# Editing a minibinder against Spirosoma transcription-repair coupling factor

The target is transcription-repair coupling factor from Spirosoma, possibly a single domain of it.

Target sequence: MFVHTVFFWLRHPESQDDHQALRAGLEGLKSITDITTAYVGTPAETRRPVIDHSYDFALTLVFADKAAHDAYQVHPGHLAFVDKCSHLWERVQIYDAVS

Starting binder sequence: SFAERQEAKFLYALADMLAIAKDMYRKKPNWKKTGKYLKKQGKKLKKFYDKYKHLFSPLTRKTGDNIFSGVENIESKETLEKLLREGEKMLV

Computed backbone of the complex, before any changes:
Amino acid sequence: MFVHTVFFWLRHPESQDDHQALRAGLEGLKSITDITTAYVGTPAETRRPVIDHSYDFALTLVFADKAAHDAYQVHPGHLAFVDKCSHLWERVQIYDAVS
Amino acid sequence: SFAERQEAKFLYALADMLAIAKDMYRKKPNWKKTGKYLKKQGKKLKKFYDKYKHLFSPLTRKTGDNIFSGVENIESKETLEKLLREGEKMLV
């Protein structure tokens, strides 16, 4: 399995419209058939020094392998998401893991 | 497919170039030095792009054309910083 995890920081975190727009864009990614499993989330209500809750959205995507992940990265639906939504965030952090 | 592999290689290399430049600039905000790095690395990546862009999707070509135009037009702190923000849009 290849697990692609992305954390997003909104440019305007107080904007409900921006929050809703990015959520809709992220939920739209779930229709891309290269993805085995997808989750879109916000920070949980957990608070410990080692927990980073400063992000606005978390995207967790599970792929069968790296080839499926690479197909996602060039998929028209993903490229359209980036084109439409990338102005909404100021920062991303990515973690890629294999099992 | 071969076409998808070249497109992915291009997008990874383009995003990595911008990420390295952003890290350089964050550590030491020298827009001329960072701009010199981008112009040098951009020339290398442009050769790959020109060779394979006929295989790329329209959105990938739009991204490539925009970034390389941005690299050629680094003329100030502001134009550099605008270009570095493009890296935060990629490979999510």
């Amino acid at each position: 399995m290849f697990v692609h995890t992305v954390f997003f920081w909104l440019r305007h975190p107080e904007s409900q419209d921006d929050h809703q727009a990015l959520r809709a864009g992220l939920e739209g990614l779930k229709s891309i058939t290269d993805i085995t499993t997808a989750y879109v989330g916000t920070p949980a209500e957990t608070r410990r020094p080692v927990i980073d809750h400063s992000y606005d959205f978390a995207l967790t995507l599970v792929f069968a392998d790296k080839a499926a992940h690479d197909a996602y990265q060039v998929h028209p639906g993903h490229l359209a998401f980036v084109d439409k939504c990338s102005h909404l965030w100021e920062r991303v952090q990515i973690y890629d893991a294999v099992s | 497919s071969f076409a998808e592999r070249q497109e992915a290689k291009f997008l990874y290399a383009l995003a990595d170039m911008l990420a390295i430049a952003k890290d350089m600039y964050r550590k030491k905000p020298n827009w001329k030095k960072t701009g010199k790095y981008l112009k040098k690395q951009g020339k290398k990546l442009k050769k790959f792009y020109d060779k394979y862009k006929h295989l790329f999707s329209p959105l990938t070509r739009k991204t490539g054309d925009n970034i390389f135009s941005g690299v050629e037009n680094i003329e100030s702190k502001e134009t550099l910083e605008k270009l570095l923000r493009e890296g935060e849009k990629m490979l999510v």

Every structure and effect described here comes from computer prediction, with nothing measured in a lab.

## E4W and T60G

What do E4W in the binder's first helix and T60G in its third do together?

Predicted binding is essentially unchanged, so the starting design remains the baseline. Glu4 rests against target Val74, and the larger Trp4 also reaches target Ala71. Gly60 gives up threonine's faint contact with target Leu79. Nearby, the first helix trades some contacts for others, with no evident net gain.

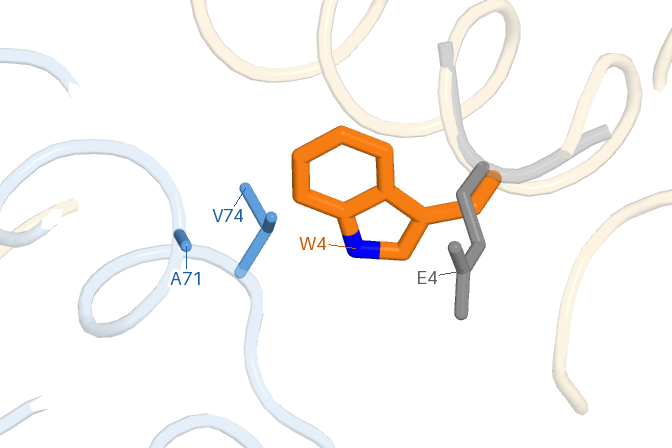
E4W beside target Ala71 and Val74, with the old binder laid onto the new pose, the old side chain gray, the new one orange and target residues blue. Each close-up shows one of several predicted models, with close polar atoms joined by dashes; the text follows the consensus of the predictions, so the two can differ.

## L11Q and Y12R

How does the first helix respond to L11Q and Y12R?

Predicted binding is greatly reduced. In the baseline, Leu11 grazes target Gln73, Val74 and Leu79, while Tyr12 hydrogen-bonds to target His69 and Asp70. The mutant cannot be placed reliably on the target. Putting polar side chains near a greasy patch may be costly, but the two effects cannot be separated.

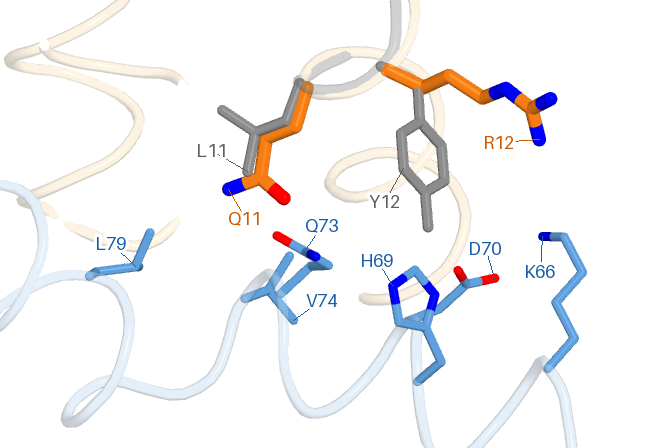
L11Q and Y12R laid onto the baseline pose, near target His69, Asp70, Val74 and Leu79.

## K62G, L91N and V92I

What happens with K62G in the third helix and L91N and V92I at the C-terminus?

The mutant has sharply reduced predicted binding and no dependable bound structure. In the baseline, Lys62 forms a salt bridge with target Asp83, and Leu91 lies against target Gln73. The binder's Val92 nestles among target Phe8, Phe81, Trp89 and Val92. Glycine cannot make the salt bridge and isoleucine may crowd the pocket, but no single edit can be blamed.

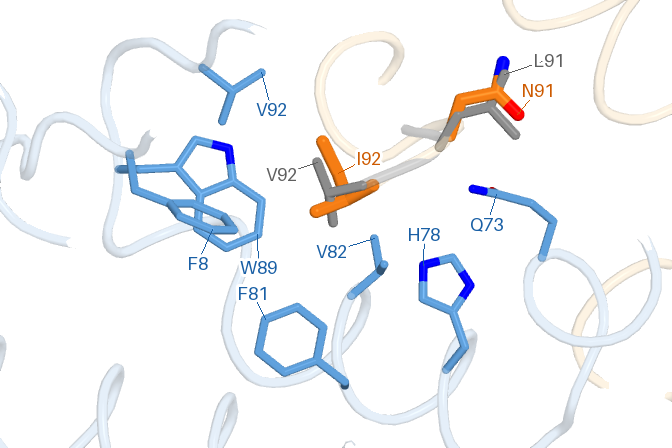
L91N and V92I with target residues including Phe8, Gln73, Phe81 and Trp89.

## K22F and E88K

Do K22F in the first helix and E88K in the fourth make a difference?

They leave predicted binding about unchanged. Binder position 22 makes no lasting target contact as either residue. Lys88 loses glutamate's backbone hydrogen bond to target Trp89, but still bonds to the backbone of target Val92 and now leans against that residue. A negative charge therefore seems unnecessary here.

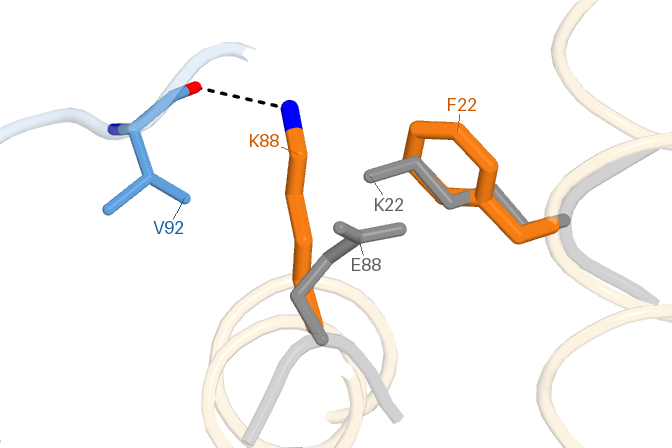
E88K and K22F, with target Val92 drawn and the old binder laid onto the new pose.

## A8L and A15V

What comes of enlarging two first-helix alanines with A8L and A15V?

Predicted binding is improved, and this mutant becomes the baseline. Ala8 only skims target Asp70 and Val74, whereas Leu8 sits firmly against both. Val15, like the alanine, has no persistent contact, and binder Tyr12 loosens its hold on target His69 and Asp70. Better hydrophobic coverage of Val74 is a plausible cause, though neither edit is tried alone.

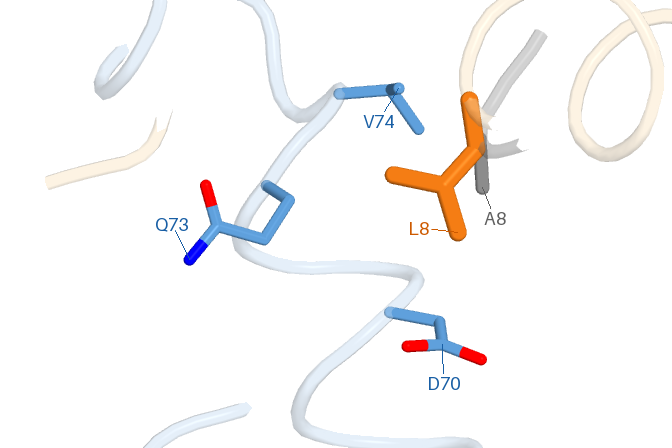
A8L beside target Asp70, Gln73 and Val74.

## E7Q and E88I

How does the binder fare with E7Q in the first helix and E88I in the fourth?

Its predicted binding is reduced. Gln7 touches target Val74 just as glutamate does, but Ile88 loses the hydrogen bonds to target Trp89 and Val92 without making a replacement contact. Binder Lys89 gains a hydrogen bond to the backbone of target Ser86, yet also approaches the like-charged target Arg11. That repulsion and the disengaged position 88 may both contribute.

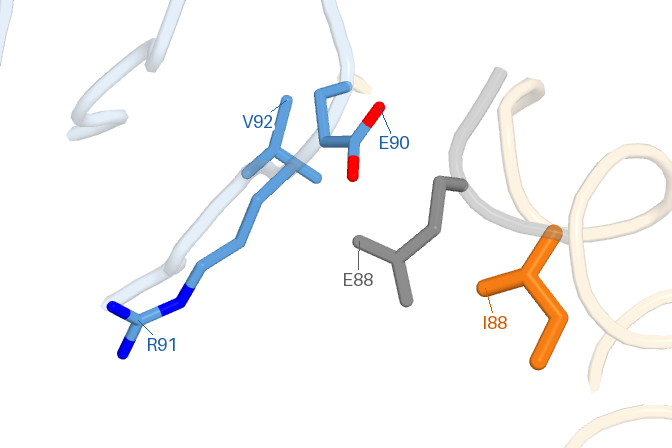
E88I near target Glu90, Arg91 and Val92.

## L59F

What is the effect of L59F in the third helix?

This edit reduces predicted binding. Leu59 fits against Leu79, Ala80 and Asp83 on a target helix. Phe59 keeps Asp83 and reaches target Val82, but loses Leu79 and Ala80. The rigid ring apparently suits this surface less well than leucine, although both are hydrophobic.

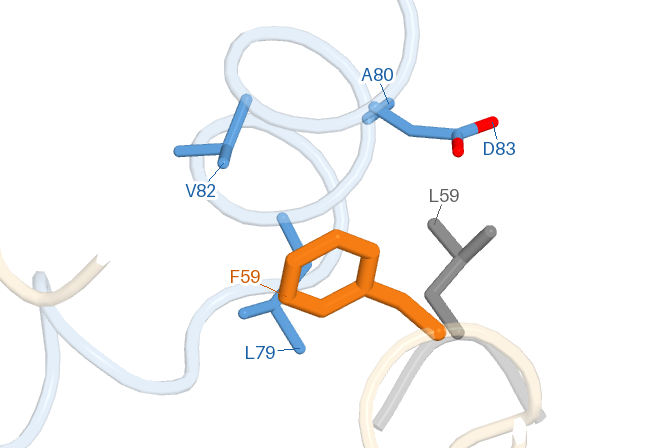
L59F with target Leu79, Ala80, Val82 and Asp83.

## S76D

Does S76D, in a binder loop, change anything?

Predicted binding stays effectively unchanged, and the edit is set aside. Neither serine nor aspartate stays in touch with the target, so the added charge presumably faces solvent.

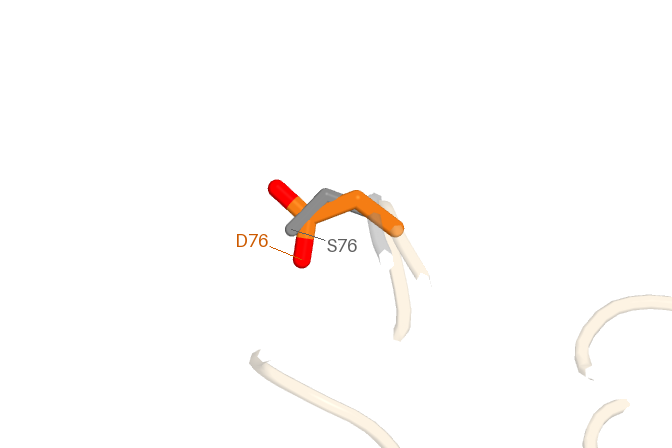
S76D, with no target residue close enough to be drawn.

## L8R, E88L and L91I

What follows from L8R in the first helix with E88L and L91I in the fourth?

On balance, predicted binding is unchanged. Arg8 abandons leucine's contacts with target Asp70 and Val74, while binder Leu11 settles onto Val74 and Leu79. Leu88 trades hydrogen bonds for packing against target Val92. Ile91 keeps the backbone bond to target Gln73, adds one to target His4 and touches target Ile94. Gains and losses may simply cancel.

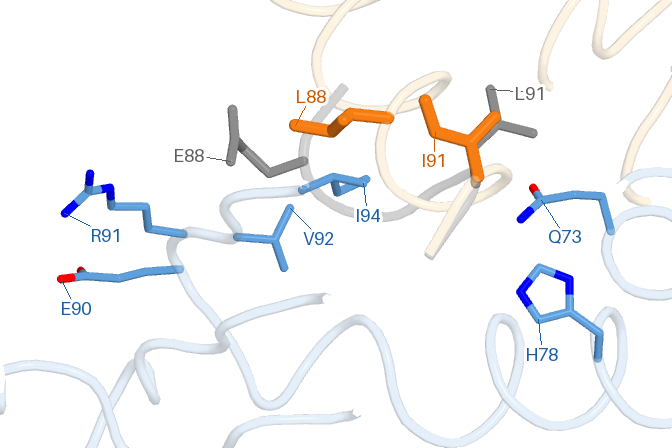
E88L and L91I with target residues including Gln73, Val92 and Ile94.

## E88W, L91W and V92Y

How do the aromatic edits E88W, L91W and V92Y affect the binder's C-terminal end?

Predicted binding is heavily reduced, and the docking becomes uncertain. In the baseline, Glu88 and Leu91 hydrogen-bond to the target, and binder Val92 fills the pocket lined by target Val6, Phe8, Phe81 and Trp89. The rings probably need more room than this site offers.

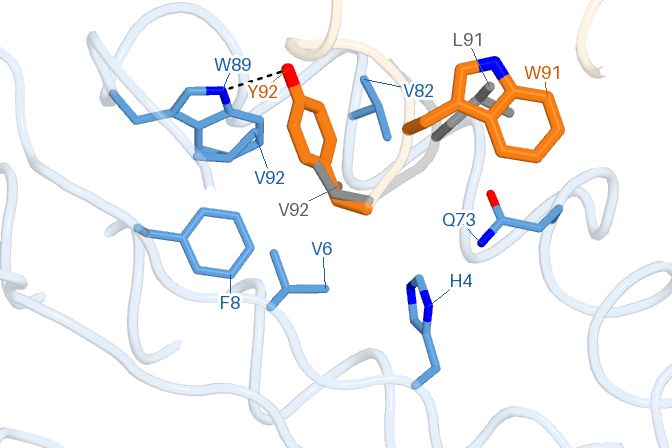
L91W and V92Y with target residues including Val6, Phe8, Gln73 and Trp89.

## E7Y, K89W and V92D

What about E7Y in the first helix, K89W in the fourth and V92D at the terminus?

Predicted binding is reduced by a wide margin, and no trustworthy complex emerges. The edits replace Glu7 against target Val74, Lys89 against target Ser86 and the valine in the pocket. Burying aspartate among aromatic rings should be expensive, though the other edits may share the blame.

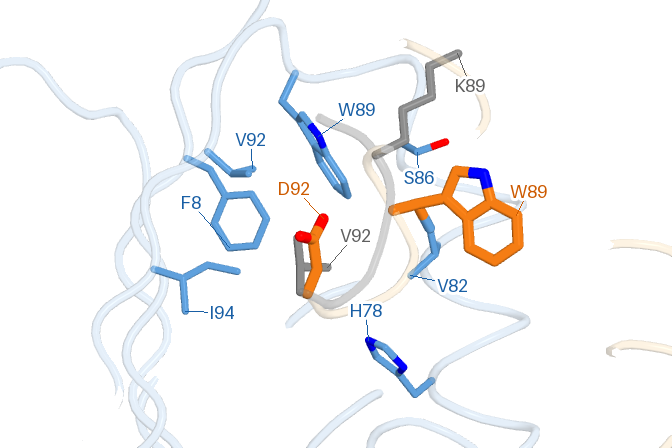
K89W and V92D with target residues including Phe8, Ser86 and Trp89.

## V92L

What does V92L do on its own?

It drastically reduces predicted binding, leaving no convincing placement. Binder Val92 combines hydrophobic burial with backbone hydrogen bonds to target His4 and Tyr72. Leucine is longer and branches farther from the backbone, so it may be unable to fit while preserving those bonds. This also casts suspicion on position 92 in the earlier mutants that alter it.

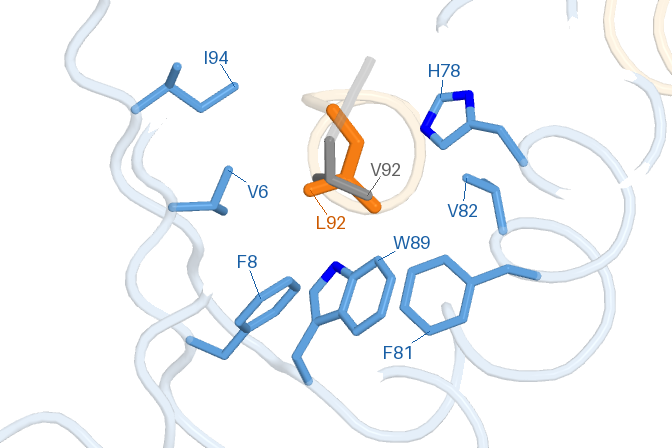
V92L among target residues including Val6, Phe8, Phe81 and Trp89.

## Y12Q

How does Y12Q in the first helix turn out?

Predicted binding is greatly improved, making this the new baseline. By now Tyr12 only brushes target His69 and Asp70, and Gln12 only brushes target Val74. The larger change is in its neighbors: Leu11 packs against target Val74 and Leu79, and Val15 meets target Gln73. Removing the ring may let the helix seat better. Binder Arg85 also moves away from the like-charged target Arg11.

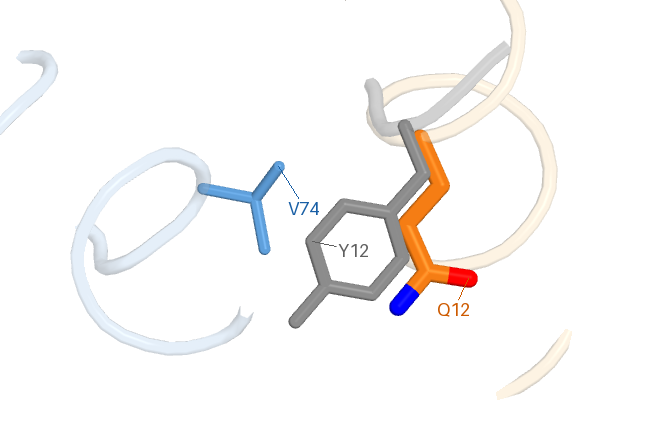
Y12Q beside target Val74, with the old binder laid onto the new pose.

## V15I, M90A and L91Q

What results from V15I in the first helix with M90A and L91Q in the fourth?

The result is strongly reduced predicted binding. Ile15 still lies against target Gln73, and Gln91 keeps the backbone bond to it. Ala90 loses only methionine's slight contact with target Leu79. These small differences do not explain so large a drop.

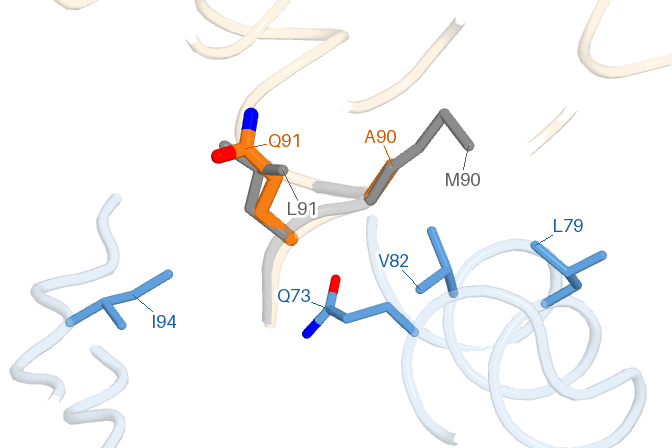
M90A and L91Q with target Gln73, Leu79, Val82 and Ile94.

## K22I, T63I and S76D

What do K22I in the first helix, T63I in the third and S76D in the loop do together?

They improve predicted binding, and all three enter the baseline. Ile63 packs against target Leu79, where threonine makes no steady contact, and binder Gln12 closes in on target Val74. Positions 22 and 76 remain out of contact. Since S76D is neutral alone in an earlier baseline, T63I is the likeliest contributor, but it is not isolated.

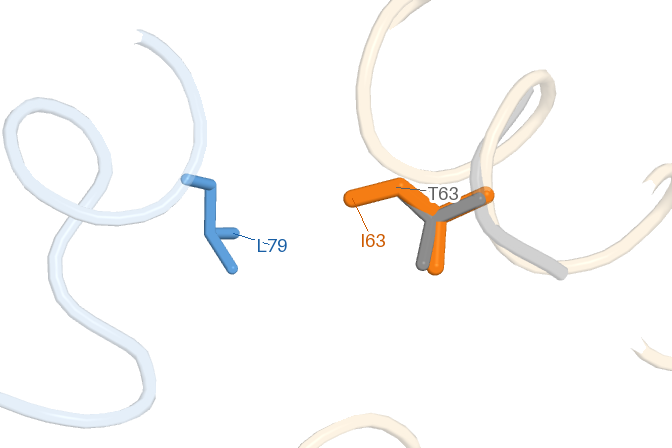
T63I beside target Leu79.

## K62F

What is the outcome of K62F in the third helix?

Predicted binding is reduced, so the baseline stands. Lys62 forms a salt bridge with target Asp83, which Phe62 hardly touches. An uncharged ring cannot pair with the carboxylate, and that probably accounts for the loss.

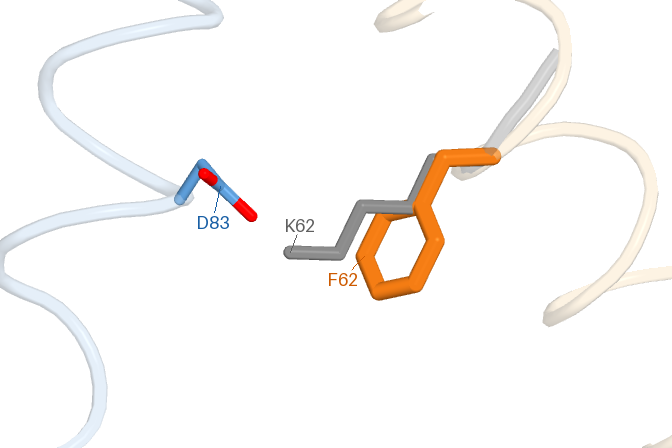
K62F beside target Asp83.

## The final design

The best design carries A8L, Y12Q, A15V, K22I, T63I and S76D. Its interface is modelled with confidence, and its predicted binding is greatly improved over the start.

Final binder sequence: SFAERQELKFLQALVDMLAIAIDMYRKKPNWKKTGKYLKKQGKKLKKFYDKYKHLFSPLTRKIGDNIFSGVENIEDKETLEKLLREGEKMLV

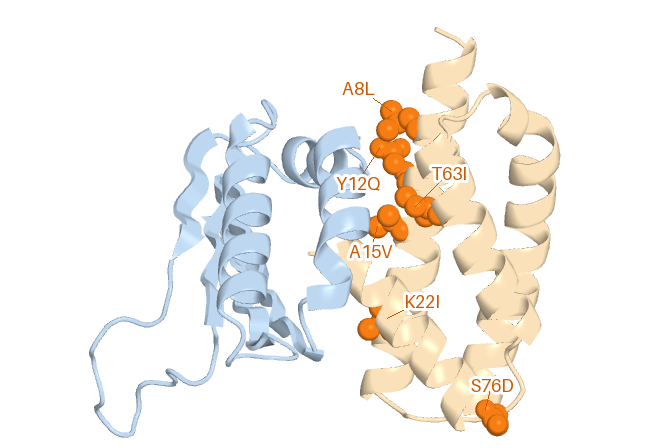
The final complex, with the target pale blue, the binder pale orange and side chains that differ from the start as orange spheres.

## What this target wants from a binder

The predictions favor a C-terminal valine at binder position 92, seated among target Val6, Phe8, Phe81, Trp89 and Val92, with backbone bonds to target His4 and Tyr72. Every mutant replacing it fares much worse, even with leucine as the only edit. Binder positions 90 and 91 add backbone bonds to target Gln73, and methionine and leucine are the safest choices there. Position 88 appears more tolerant.

Along the target's helical surface, the predictions favor aliphatic side chains: binder Leu8 and Leu11 on Val74, Val15 on Gln73, and Leu11, Leu59 and Ile63 around Leu79. They also favor glutamine at position 12 and a lysine at 62 to pair with target Asp83.

The choices to avoid are aromatic rings at binder positions 12, 59 and 62, substitutions at 92 and, more tentatively, positive charge near target Arg11.